# Fitting a minibinder to the helical face of PhoU

An arginine stands on a helix of the PhoU family phosphate signaling protein from *Mycobacteroides abscessus*, beside a stretch of hydrophobic surface. It offers a binder both a charged tip to pair with and a carbon stem to lean against.

The target sequence: MLALQAPVASELRAVVATIHIVGNIDRMAGLAANVGRMALRESPRVTLPGDVRDLVVEMSLAAGHSAQNARCAIERGDPLFARQMEQEDGRMNILHRELFEVVMQPRWPHGCAAAADLVLIGRFYERFADHAVDIARQVYFQATGDHMAPLPQSH

The starting 71-residue minibinder: MKKIDEKTAKALLKKFKKMSKKEKKKLLKALKNAGFKGAEEFVDLLDDDDGSEDEISAFFSILEKILESIK

Co-folded model of the target and the binder:
């Protein structure tokens, strides 16, 4: 017996959203692996300067929160929560900007190799969080059939 | 640390993408010997062409100083 109906529009949206969500998760896993590989190459451990260490720790915590929020968005399927998650995304972007400014200061005192590592780590955390927000956009699309409009810029 | 301009950064990125596998391997070895722990991840980033222009400019500014420090 052949199927008599094509999938309904909501079922097709679910398939498309799932493909994009899986892609975002795969990229997040790769970014986390990159950070982990860099950490494993330290022998002996290099102590980060206090102000830089605090920023990197805060970025790692923000990345963990973004992963948990993405998981919750998927489980709830709630477009309001997905919108709220996008509204709260600014923390990682602030931390990334602050780290970048510290590393690029005219008199960076910790050597160019450390500067390169920190810029790279900052990018990996920022991209990780950005993929988490993309998951929220897919949850919104799956639930509503619409794409989330970008939030108005206030700065 | 002073960033190179975006036009120069784009030109350097284009040259990097044209480098042979052997040339890239030599660059990676030099960067790792200078203490850049993320050199392999950096090459993957550049091949992906996923960086902002500000980040690309900063990376090439830092790399230039690393390479000068080896000589």

That arginine is the target's R123. Nearby lie the nonpolar F100, M104, A116, V119 and L120, and the charged R41 and D117. All structures here are computed, and the binding outcomes come from assessing those models, not from measurements. Each variant mutates the best design so far and is compared with it.

## The loop at D117

The first variant is K37E/G38D/E68K. The binder's K37 and G38 both make backbone hydrogen bonds to the target's D117, and K37 makes another to the target's R41. Binder E68 has no lasting contact. The combination is expected to hurt binding. It yields no reliable model of the complex, and no single mutation can be blamed from this alone.

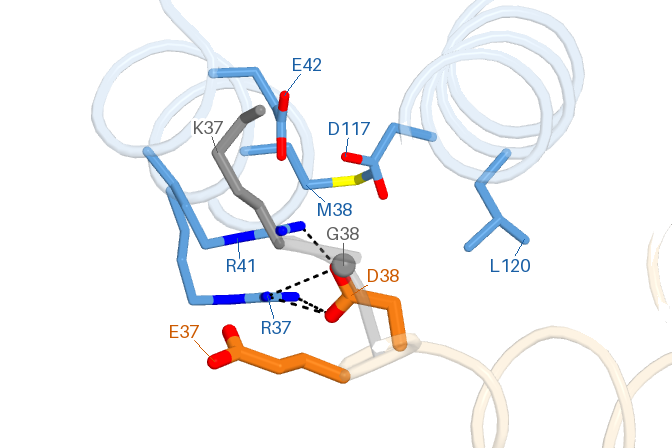
G38D and K37E near the target's R41, E42 and D117, with old side chains in gray, new ones in orange and target residues in blue. Each close-up shows one of several predicted models, with close polar atoms joined by dashes; the description keeps to bonds found in a majority of the models.

Next comes G38D alone, replacing the glycine whose backbone meets D117. This is predicted to diminish binding, again without a dependable pose. Aspartate probably brings unwelcome negative charge toward D117, and the loop may need glycine's small size or flexibility.

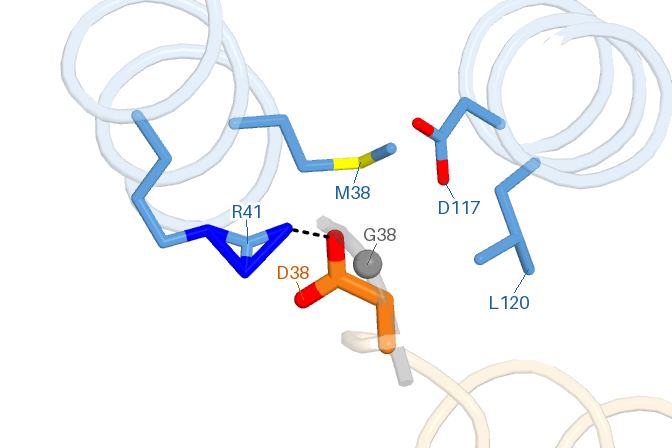
G38D beside the target's M38, R41, D117 and L120.

G38D/D54E pairs that loop mutation with a longer acid at binder position 54, where aspartate only grazes the target's F100. The pair is expected to hurt. The placement stays uncertain, and G38D would be enough to explain it.

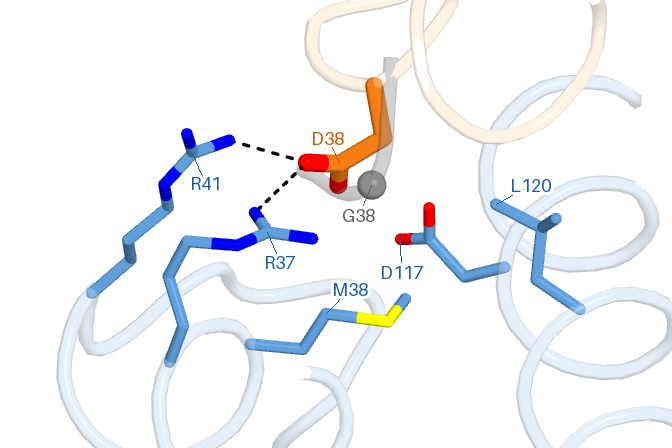
G38D with the target's R37, R41, D117 and L120.

## The helices and the arginines

D54E/I62V combines the same longer acid with a trim to the binder's I62, which rests against the target's M104, C112, A115 and A116. The prediction is for diminished binding, with no trustworthy pose. Valine may underfill that hydrophobic patch, though the two mutations are not separated here.

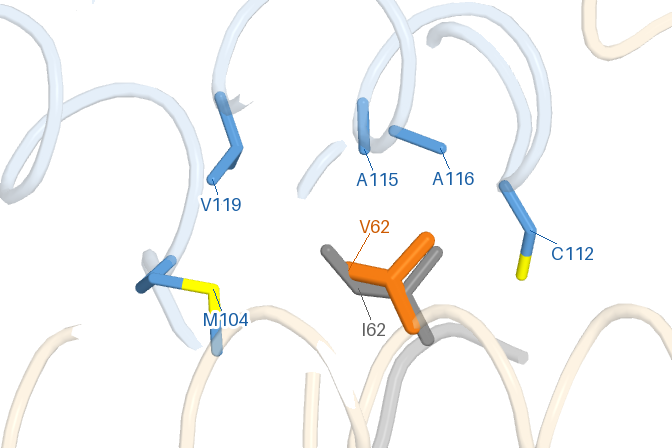
I62V among the target's M104, C112, A115, A116 and V119.

L45M alters a binder leucine that lies against the target's R123. Predicted binding is about the same. Methionine keeps the contact, suggesting that either side chain can cover the arginine's stem.

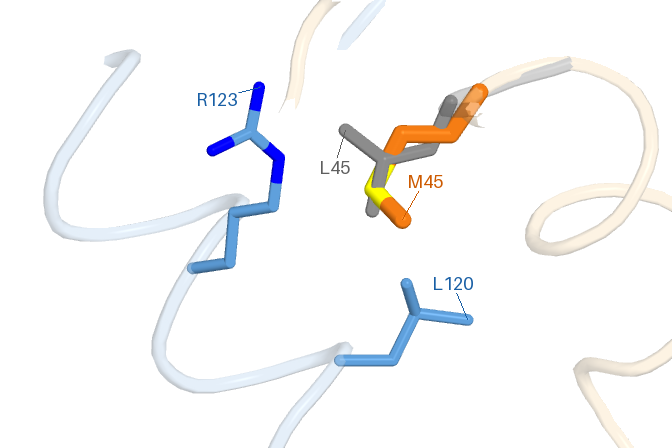
L45M next to the target's L120 and R123.

D50S removes a binder acid that forms salt bridges with the target's R123 and R127. It is expected to make little difference. Serine merely brushes R123, while the binder's E55 gains contact with the target's F100. The bridges may be too exposed to water to contribute much.

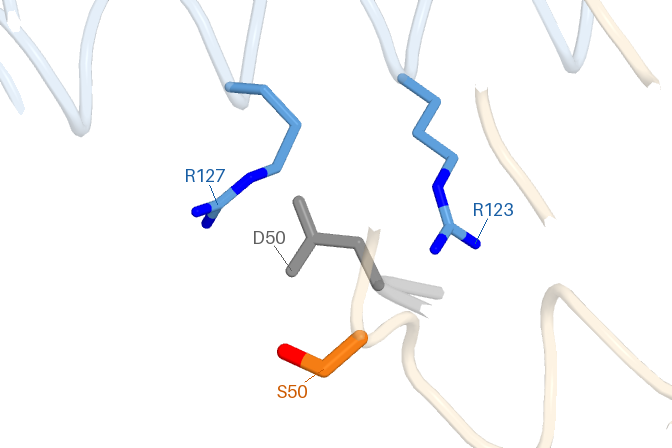
D50S facing the target's R123 and R127.

E41H/F42Y changes neighbors on the binder's third helix. E41 pairs with the target's R37 and R41 and touches its N34 and F124, while F42 just reaches L120. Together they are predicted to diminish binding, and the model finds no convincing arrangement. Lost charge pairing or a poorly accommodated hydroxyl could be responsible.

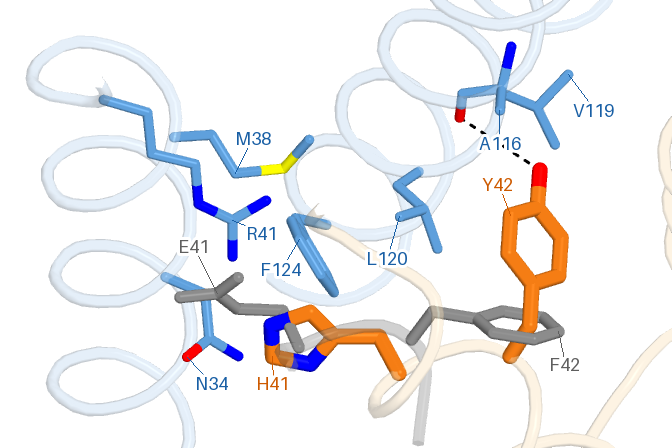
E41H and F42Y near the target's N34, R41, L120 and F124.

K37N replaces the binder lysine that lies along the target's E42 and D117 and bonds through its backbone to R41 and D117. Binding is expected to hold steady. Asparagine preserves those backbone bonds and adds its own hydrogen bond to D117, so the backbone seems to be what matters. None of these variants is kept.

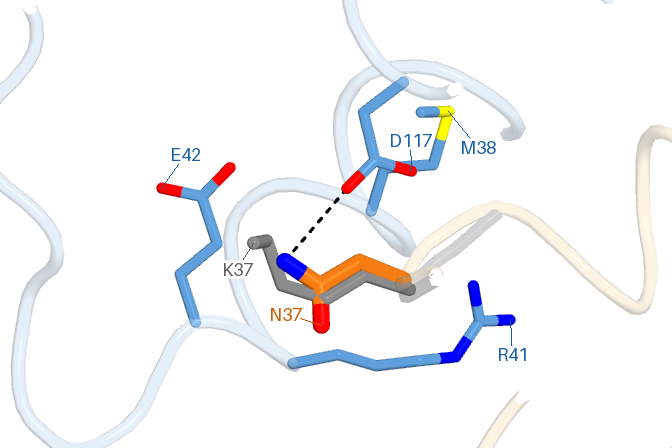
K37N beside the target's R41, E42 and D117.

## The surface from F100 to L120

G51L/D54E/A58V enlarges three binder residues. G51 scarcely meets the target's R123, D54 skims F100, and A58 sits against F100 and M104. The variant is predicted to boost binding greatly and becomes the best design so far.

L51 now leans on R123, E54 lies against F100, and V58 extends to V119, although the binder's E55 loses its hydrogen bond to the target's H96. Fuller coverage of nonpolar surface is the likely reason, with the credit shared. D54E's presence here also makes I62V the likelier culprit earlier.

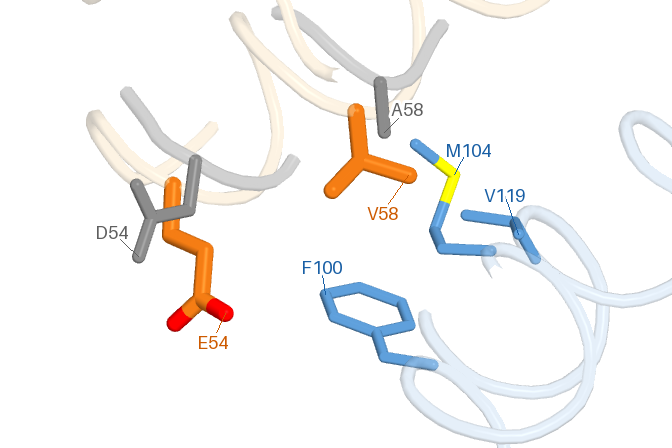
A58V and D54E against the target's F100, M104 and V119.

On that background comes F36V/L45M. The binder's F36 touches the target's A116, D117 and L120, and L45 touches R123. This pair is expected to help a great deal, and both mutations are carried forward.

V36 settles against A113 and A116, and M45 spans L120 and R123. The binder's E41 gains contact with L120, its F42 with A116, and its D48 a salt bridge to R123, while a few contacts elsewhere lapse. Removing the ring may let the third helix seat better. L45M was neutral alone, which points to F36V or to cooperation between them.

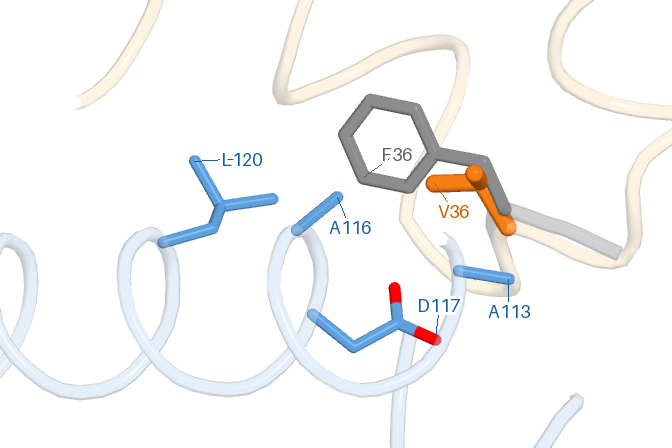
F36V by the target's A113, A116, D117 and L120.

## The edges of the site

K37E reverses the charge of the binder lysine beside the target's E42 and D117. No real change in binding is predicted, and the lysine stays. Glutamate retains the backbone bonds to the target's R41 and D117, further suggesting that this side chain matters little.

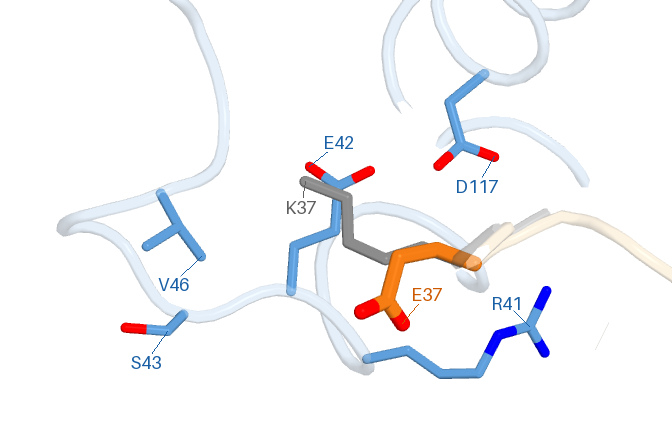
K37E near the target's R41, E42, V46 and D117.

M1R/E55Q/V58F touches several regions. The binder's M1 nestles against the target's M104 and W108, with backbone bonds to Q105 and P106. Binder E55 contacts H96 and F100 and pairs with R123, close to the like-charged E126. Binder V58 meets F100, M104 and V119. The set is predicted to diminish binding sharply.

R1 makes only glancing contact, Q55 keeps just a hydrogen bond to R123, and F58 no longer reaches V119. The binder's D50 also loses its bridge to R123. Lost anchoring, weaker charge pairing and an oversized ring could each contribute.

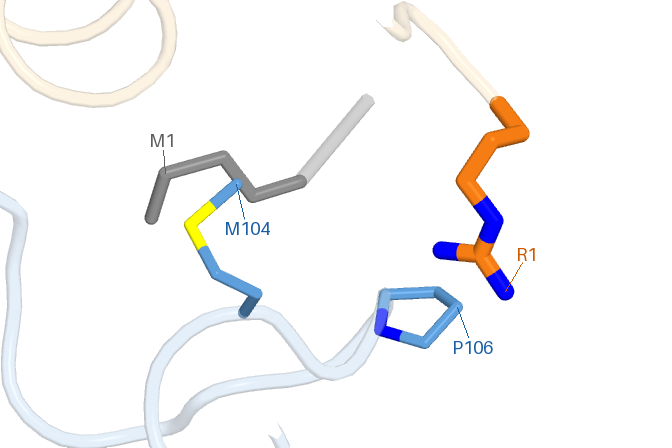
M1R near the target's M104 and P106, with the old binder laid onto the new pose.

## Around F100 and R123

In L51I/E54D/F59Y, the outgoing binder residues are L51 on the target's R123, E54 on F100, and F59 on V119 and R123. Predicted binding hardly moves, and the variant is set aside. Y59 adds contact with F100, but I51 pulls back from R123 and D54 has no stable partner, so gains and losses may cancel.

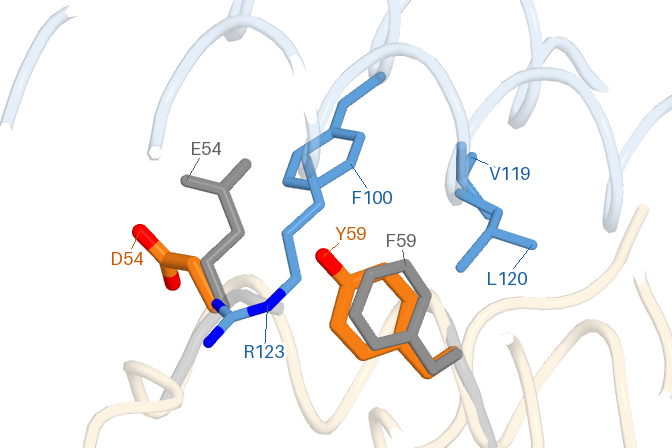
F59Y and E54D with the target's F100, V119, L120 and R123.

F59Y alone adds a hydroxyl to the binder ring lying on V119 and R123. It is expected to help, and it is kept. Tyrosine holds both contacts and reaches F100, while the binder's D48 draws against R123 and its V58 loses V119. The longer reach plausibly explains the gain, which L51I and E54D together seem to have masked.

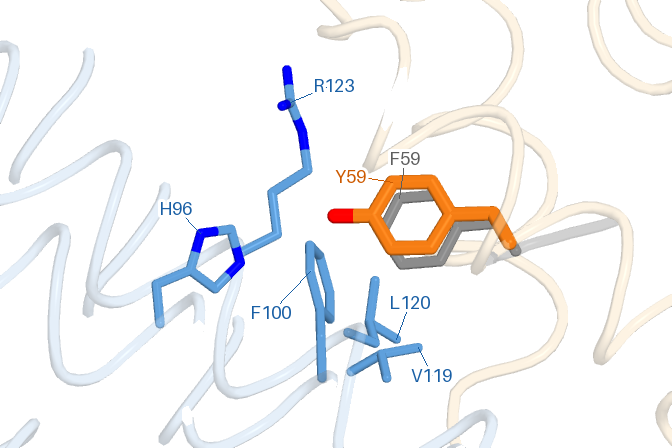
F59Y amid the target's H96, F100, V119 and R123.

E54M/I62M/I66F reworks the binder's fourth helix. E54 now pairs with the target's R97 as well as touching F100, I62 covers M104, A115, A116 and V119, and I66 meets C112. These mutations are expected to hurt.

M54 cannot form the salt bridge, M62 trades M104 for V103, and F66 only skims C112. The binder's M1 also loses its hold on the target's Q105, P106 and W108, hinting that the new shapes disturb this end of the interface.

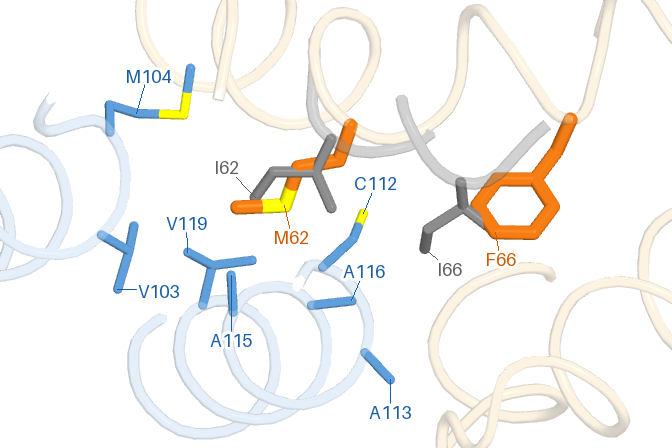
I62M and I66F near the target's V103, M104, C112, A115 and A116.

M45Y puts an aromatic ring where the binder's methionine spans the target's L120 and R123. A steep drop in binding is predicted. Tyrosine touches the same residues, and the binder's D48 loses some contact with R123, which explains little of so large an effect. The rigid ring may fit badly where leucine and methionine are accommodated.

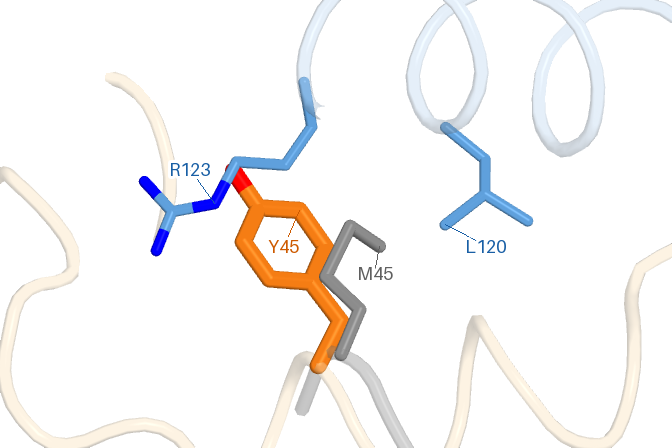
M45Y against the target's L120 and R123.

## The whole interface

The best design overall carries F36V/L45M/G51L/D54E/A58V/F59Y. It has a confidently modelled interface and is predicted to bind far better than the starting design.

Its sequence: MKKIDEKTAKALLKKFKKMSKKEKKKLLKALKNAGVKGAEEFVDMLDDDDLSEEEISVYFSILEKILESIK

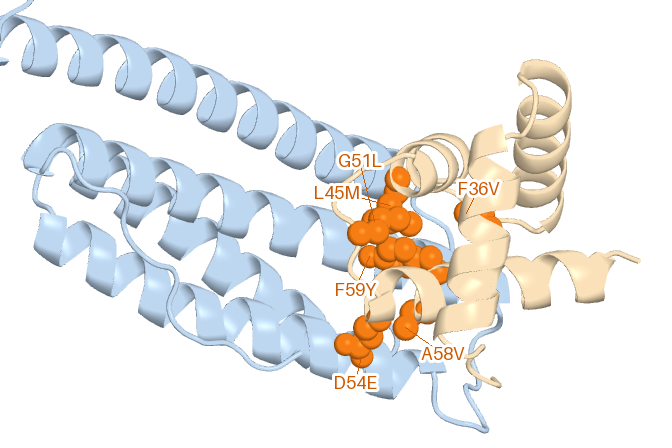
The final complex, with the target in pale blue, the binder in pale orange and side chains that differ from the start as orange spheres.

The predictions favor closely fitted, moderately sized nonpolar side chains across the target's F100, M104, A116, V119 and L120. On the binder, that means valine at 36 and 58, methionine at 45 and isoleucine at 62, with leucine at 51 against R123 and methionine at 1 beside W108. Tyrosine at 59 has the clearest individual support, whereas most other choices were tested in groups.

Around that core, the favored design places binder E41 at the target's R37 and R41, E54 at R97, and D48 and E55 at R123. Binder position 50 tolerates serine, and 37 accepts varied side chains with its backbone bonds intact. The models favor keeping glycine at binder position 38, and argue most directly against aspartate there and tyrosine at 45.